The binder covers a stretch of β-sheet and the adjoining loops on a PPC domain-containing protein from Chryseobacterium. This surface offers a strand with backbone groups free for hydrogen bonding, beside a hydrophobic patch bordered by polar and charged side chains.

Target sequence: MNVSFFEGDLWTARKIENTYVVRLKNLTNMMDGLTDFALNQKINHGKIKGIGTLAEVTLSFFNPSIMKNFNIKFEEKISFSDIFGTVSELDGTPKFHLETTLKRENYTTLAGHLLDARIIGINEFFFYPLETEIIQFKSEMFGFN

Starting binder, a 63-residue miniprotein: SRIVVEVPRDAIDDDDDDDNEVNFVQSITAAVLPLIGVPGDDPPVDVRVRVDDGDNLVITIIL

The predicted pose of the binder on its target:
């Protein structure tokens, strides 16, 4: 089993086979840390799963009555959160599409599209990069990209 | 505990009627309160509204 270690200004990471386990440093802006990591390891496409304690969580909701999104920022500590989604590349910049389920201290839960948060304490993010050869094979088989 | 809602101001009627903005804020607040666990009828919350130096209405709900 091959394990490699990497460190950036905002994160530490282990690569175990083809999976990364990333920990963002305390008080880091979550999206800054994840973006820096993806750029550092040249991750263009993949799946992401995470868990941790967050603060200043911002969710986005679509309101069909006004046909616009609105953002809700929780200026509170969220003791637990589950995060999942994807990373892709747009013009050399990683783009994340993240969903979360917030487990608030009042025992209520709220799921939504996650825009950003601040890391406060324990966290782990798992990156599952997509293999280029598998993607190319499927594209050639179906005749499109 | 503070909950901050940002809504693009261009979601309001272009007539710039102050009554339309008040009604809009009330509608958005009513939609948000259940999401953050506040009962929908006449809860004792403090709601403050400002317009930032951009295109957003900023609604602060203080619990």
């Amino acid at each position: 089993m091959n394990v490699s270690f990497f460190e950036g200004d905002l994160w530490t990471a282990r690569k175990i086979e083809n999976t990364y386990v990333v920990r963002l440093k305390n008080l880091t802006n979550m999206m800054d840390g994840l973006t820096d990591f993806a750029l550092n390891q040249k991750i263009n496409h993949g799946k992401i799963k995470g868990i941790g304690t967050l603060a200043e969580v911002t969710l986005s909701f679509f309101n069909p009555s006004i046909m616009k999104n609105f953002n809700i920022k929780f200026e509170e500590k969220i003791s637990f959160s589950d995060i999942f989604g994807t990373v892709s590349e747009l013009d050399g910049t990683p783009k994340f599409h993240l969903e979360t389920t917030l487990k608030r201290e009042n025992y209520t839960t709220l799921a939504g599209h996650l825009l950003d948060a601040r890391i406060i304490g324990i966290n782990e993010f798992f990156f599952y990069p997509l293999e280029t050869e598998i993607i190319q094979f499927k594209s050639e088989m179906f005749g499109f990209n | 505990s503070r909950i901050v809602v940002e809504v693009p101001r261009d979601a309001i009627d272009d007539d710039d009627d102050d009554d339309n903005e008040v009604n809009f804020v009330q509608s958005i607040t009513a939609a948000v309160l259940p999401l953050i666990g506040v009962p929908g009828d006449d809860p004792p919350v403090d709601v403050r509204v400002r317009v930032d130096d951009g295109d957003n209405l900023v609604i602060t709900i203080i619990l």

The binder's first strand pairs with the target's, with R2, V4 and E6 forming backbone hydrogen bonds to target E75, K73 and N71. Binder I3 and V7 rest on target F74 and F70, while the binder's helix covers target I66, F70, I72, F74 and L110.

All structures and effects on binding described here are computed estimates, not measurements. Each round alters the template, meaning the best design so far.

## Round 1: A11P and A31Y

Binder A11, in a loop, touches target I66 and K68, while A31, in the helix, has no steady contact. With A11P and A31Y, the binder is predicted to grip the target better, and this variant becomes the template.

P11 gives up the loop contacts, but Y31 lies against target N63 and F70, and binder I36 gains a backbone hydrogen bond to target N106. The ring probably reaches surface that alanine cannot, although the two substitutions are not tested separately.

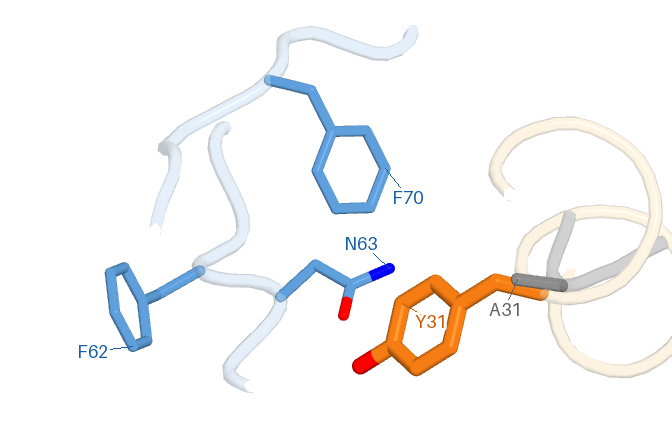
A31Y beside target F62, N63 and F70, with the old side chain gray, the new one orange and target residues blue. Throughout, dashed lines are the polar contacts of just the one model drawn; the text goes by what most predictions agree on, which may be fewer bonds.

## Round 2: I28F

Helix residue I28 only grazes target N63 and I66. The I28F variant, modelled in complex with the target, is seemingly a stronger binder and is carried forward.

F28 packs against target N63, I66 and F70, suggesting that the larger ring fills space left open by isoleucine. Binder P8 also settles against target K68, and I36 replaces V32 against target I72.

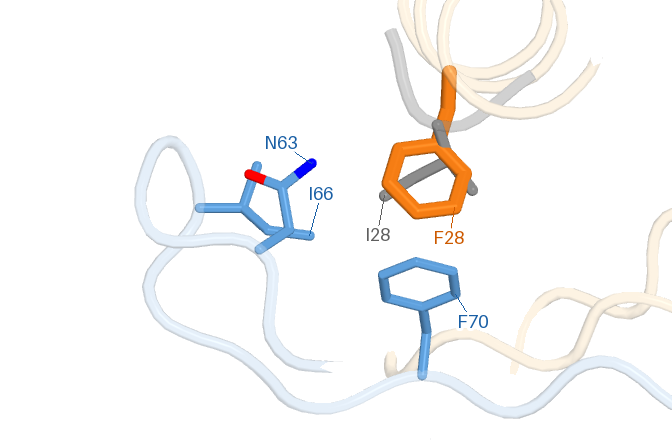
I28F beside target N63, I66 and F70.

## Round 3: V4H, D10P and V45K

Binder V4 pairs with target K73 and touches E75, loop residue D10 forms a salt bridge with target K68, and V45, in the second strand, has no steady contact. If V4H, D10P and V45K are made, binding is expected to improve. All three enter the template.

H4 keeps the pairing, adding contact with K73 and a hydrogen bond to E75. Neither P10 nor K45 engages the target steadily. The D10 and R2 salt bridges disappear, as do F28's contact with target I66 and a P8 backbone bond to target K68, so the source of the gain is uncertain.

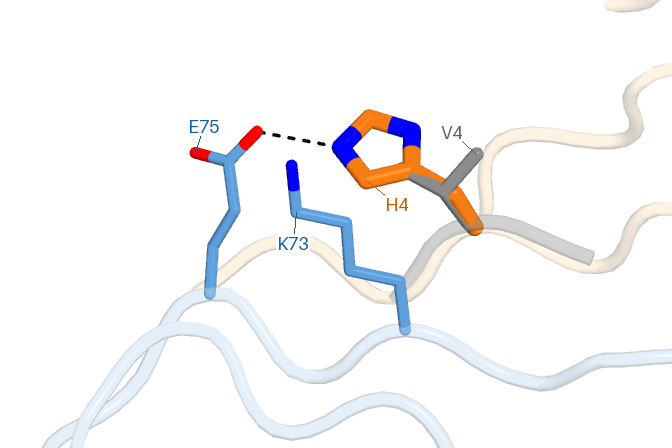
V4H beside target K73 and E75.

## Round 4: I3L, E6A and P8T

In the binder's first strand, I3 touches target F74, E6 hydrogen-bonds to target N71, and P8 rests on target K68. With I3L, E6A and P8T, the predicted grip is worse, so the template stands.

L3 reaches target I72 as well as F74, but binder I36 loses I72. A6 retains only the backbone pairing, and T8 scarcely meets K68. These small losses plausibly add up.

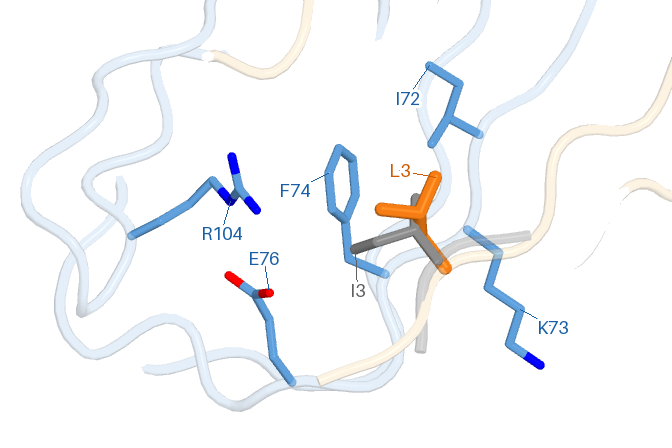
I3L beside target I72, F74 and R104.

## Round 5: F24I, G37E and L63E

Binder F24, in the helix, touches target I66; loop residue G37 makes a backbone hydrogen bond to target N106; and terminal L63 brushes target R104. The modelled F24I, G37E and L63E variant is seemingly a far weaker binder and is dropped.

No reliable bound arrangement emerges. Losing the aromatic ring or glycine's backbone freedom could be responsible, as could the added charges.

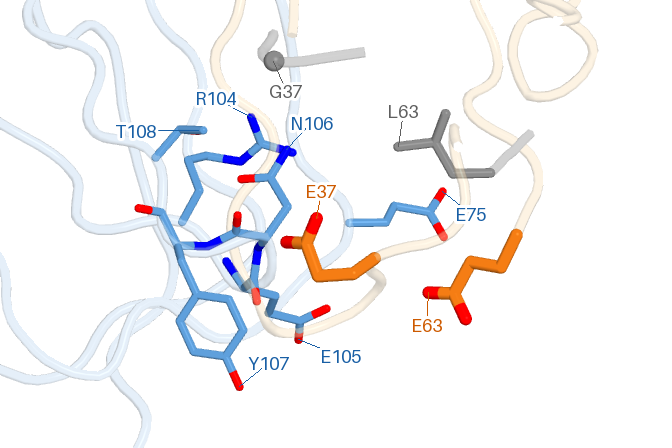
G37E and L63E laid onto the template's pose, near target R104, E105 and N106.

## Round 6: I36H

At the helix end, I36 contacts target I72 and F74 and makes backbone hydrogen bonds to target R104 and N106. If I36H is made, binding is expected to be far poorer. The template keeps isoleucine.

The variant cannot be placed with confidence, probably because a polar ring suits this hydrophobic site badly.

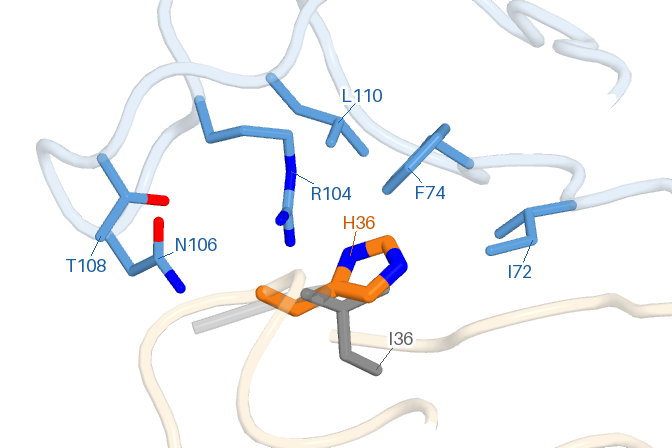
I36H laid onto the template's pose, near target I72, F74 and R104.

## Round 7: N20A

Helix residue N20 has no steady target contact. With N20A, the predicted grip is about the same, and the template is unchanged.

Alanine makes no lasting contact either, as expected of a position outside the interface.

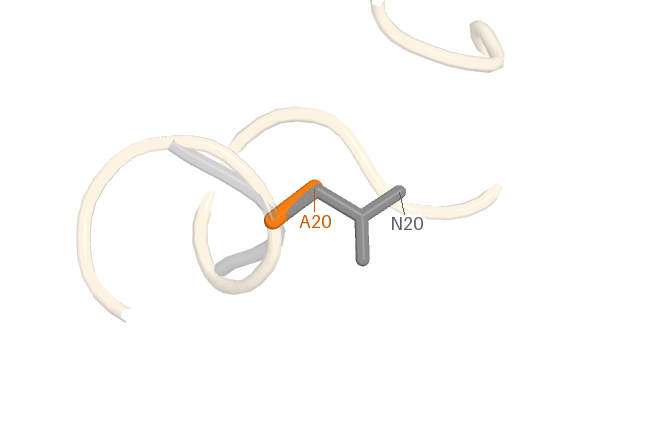
N20A, with no target residue close enough to be drawn.

## Round 8: I3Y, H4M and P8N

Binder I3 touches target F74, H4 engages target K73 and E75, and P8 meets target K68. Modelled with the target, the I3Y, H4M and P8N variant appears far weaker and is set aside.

Y3 keeps F74 and adds hydrogen bonds to target E76 and R104, N8 still meets K68, and M4 retains only backbone pairing. These contacts do not explain so large a decline.

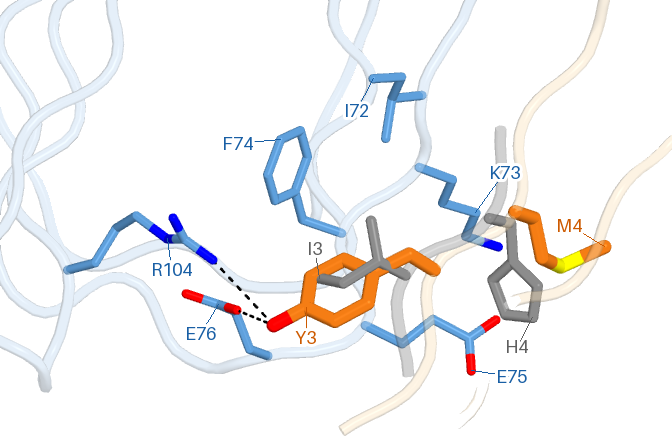
I3Y and H4M beside target K73, F74, E75, E76 and R104.

## Round 9: I3R

Strand residue I3 lies against target F74. If I3R is made, predicted binding is far poorer, so isoleucine stays.

The complex has no dependable predicted structure. A long, charged side chain is probably a poor replacement for a compact hydrophobic one against this ring.

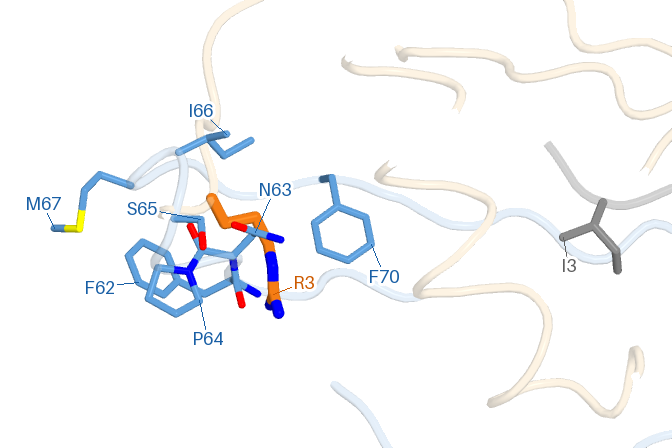
I3R laid onto the template's pose, with target F62, N63, I66 and F70 among the residues drawn.

## Round 10: R2Y, E6L and L35N

Binder R2 and E6 pair with target E75 and N71, while helix residue L35 grazes target F70 and L110. With R2Y, E6L and L35N, the binder is predicted to grip far worse, and none is kept.

Its placement is too uncertain to assign contacts. Removing charged strand residues and putting a polar group near the hydrophobic patch are both possible causes.

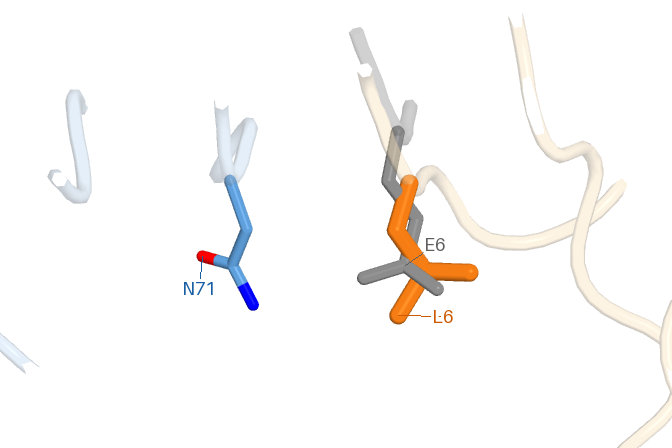
E6L beside target N71.

## Round 11: I12S, Y31L and I36V

Binder loop residue I12 has no steady contact, Y31 covers target N63 and F70, and I36 covers target I72 and F74. The modelled I12S, Y31L and I36V variant seems a weaker binder and is not adopted.

S12 stays uninvolved, L31 only brushes N63, and binder F28 loses N63. V36 keeps its hydrophobic partners but loses the bond to target N106. The smaller helix side chains probably cover the patch less fully.

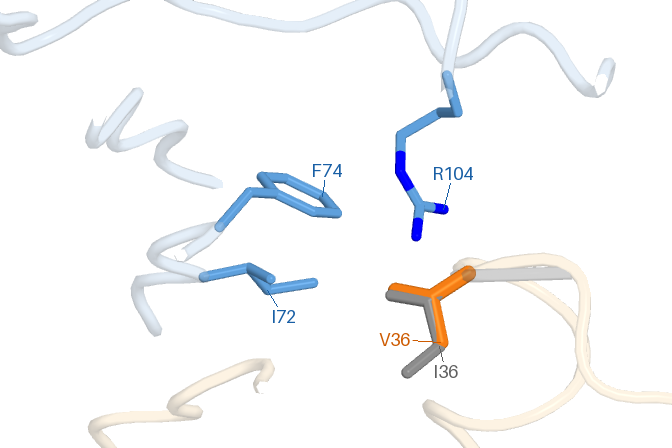
I36V beside target I72, F74 and R104.

## Round 12: Y31F

Binder Y31 rests on target N63 and F70. If Y31F is made, binding is expected to be comparable, and the template retains tyrosine.

F31 keeps both contacts, suggesting that the ring matters more than its hydroxyl.

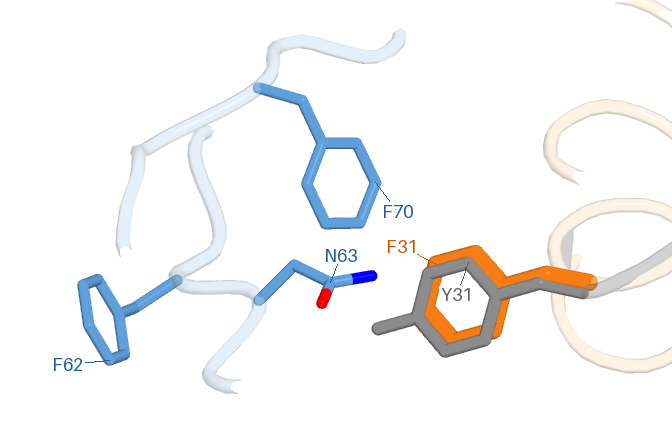
Y31F beside target F62, N63 and F70.

## Round 13: F24Y, Y31F and I36V

Along the helix, F24 touches target I66, Y31 target N63 and F70, and I36 target I72 and F74. With F24Y, Y31F and I36V, the computed grip is worse, so the template stands.

Y24 hardly reaches I66, binder F28 and F31 lose N63, and V36 again lacks the bond to target N106. Since Y31F alone is neutral, suspicion falls on the other substitutions or the combination.

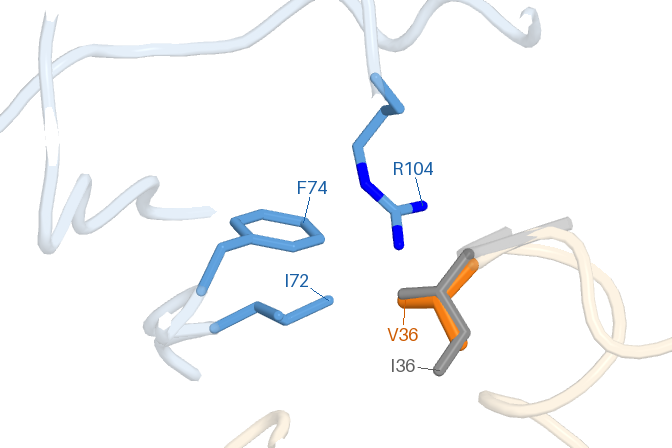
I36V with target I72, F74 and R104.

## Round 14: H4V and N20A

Binder H4 engages target K73 and E75, whereas N20 has no steady partner. The modelled H4V and N20A variant is seemingly no different as a binder and is not carried forward.

V4 keeps only the backbone pairing, but binder R2 regains its salt bridge to target E75, which may compensate.

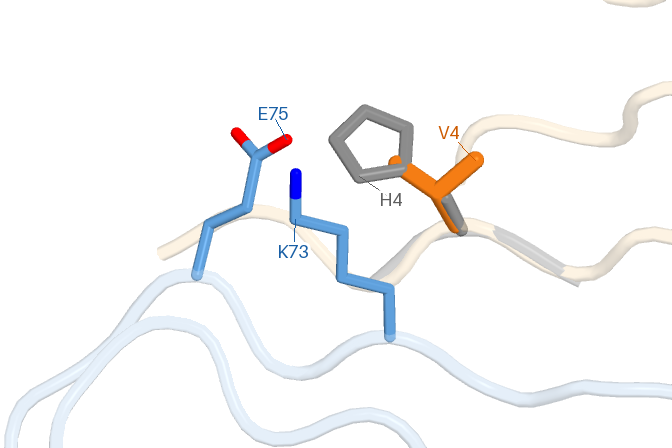
H4V beside target K73 and E75.

## Round 15: P8S and F28Y

Binder P8 rests on target K68, and F28 on target N63 and F70. If P8S and F28Y are made, binding is predicted to be far poorer. Neither is kept.

S8 only skims K68, while Y28 retains both partners and adds target I66. The contacts hardly account for the drop; burying a hydroxyl or losing proline's rigidity might.

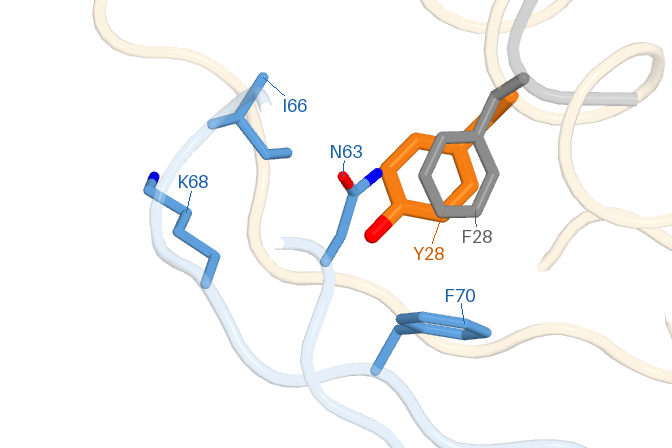
F28Y beside target N63, I66, K68 and F70.

## Round 16: Y31F and I36L

Binder Y31 touches target N63 and F70, and I36 touches target I72 and F74. With Y31F and I36L, the expected grip is about the same, leaving the template unchanged.

L36 preserves isoleucine's packing and backbone bonds, so an aliphatic side chain of equal size apparently serves. Binder F28 and F31 lose N63, suggesting that this contact is dispensable.

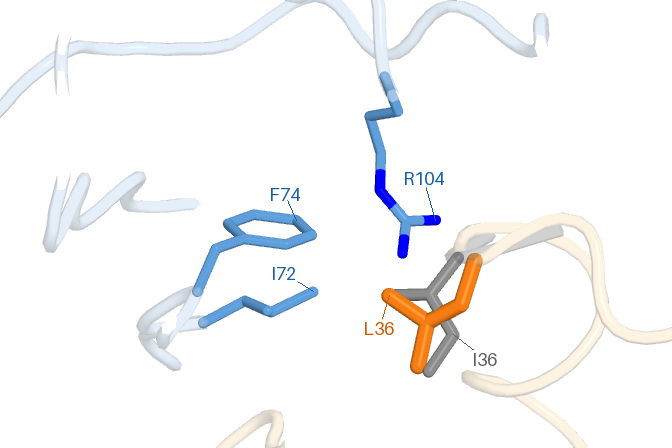
I36L beside target I72, F74 and R104.

## Round 17: V5Q, P8H and L63E

Binder strand residue V5 lightly touches target F70, N71 and I72, P8 meets target K68, and L63 brushes target R104. The modelled V5Q, P8H and L63E variant appears far weaker and is discarded.

No trustworthy complex emerges. Polar replacements for V5 and L63 might disturb the interface or the binder's own fold, but P8H could also contribute.

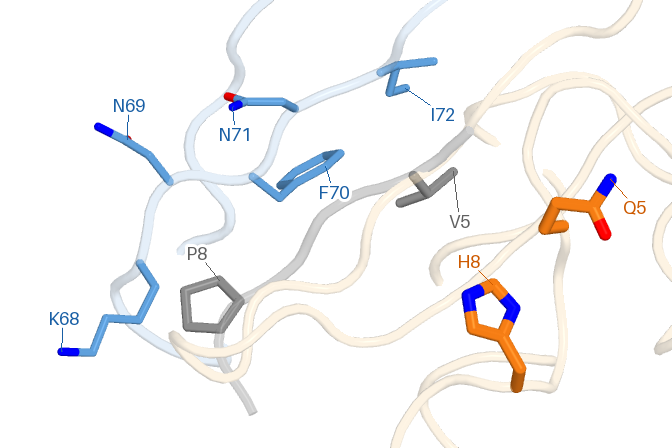
V5Q and P8H laid onto the template's pose, near target K68, F70, N71 and I72.

## The resulting design

The best design is the template from round 3, carrying V4H, D10P, A11P, I28F, A31Y and V45K. It is predicted to bind far better than the start, with a confidently modelled interface.

Final sequence: SRIHVEVPRPPIDDDDDDDNEVNFVQSFTAYVLPLIGVPGDDPPKDVRVRVDDGDNLVITIIL

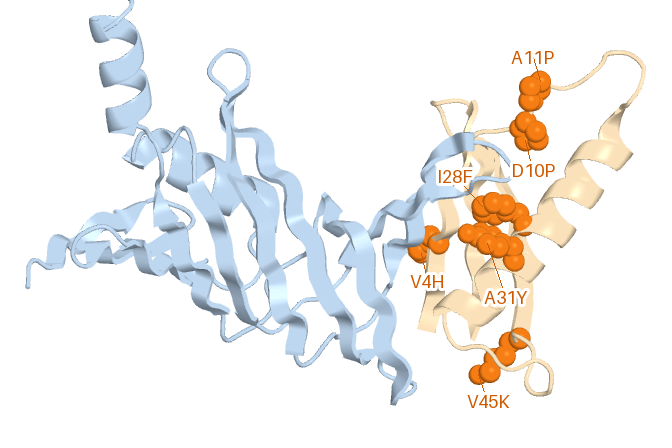
The final complex, with the target pale blue, the binder pale orange and side chains that differ from the start as orange spheres.

The predictions favor a binder strand that pairs with target E75, K73 and N71 through positions 2, 4 and 6, with either histidine or valine at 4. Beside it they favor hydrophobic cover: isoleucine at 3 against target F74, phenylalanine at 28 and tyrosine or phenylalanine at 31 against target F70, and isoleucine or leucine at 36 against target I72 and F74.

They most clearly disfavor arginine at 3 and histidine at 36. Replacing binder P8 or F24, or shortening position 36 to valine, also accompanies weaker predicted binding, though these changes are tested only alongside others. Overall, the predictions favor intact strand pairing and well-fitted nonpolar surfaces over the target's hydrophobic patch.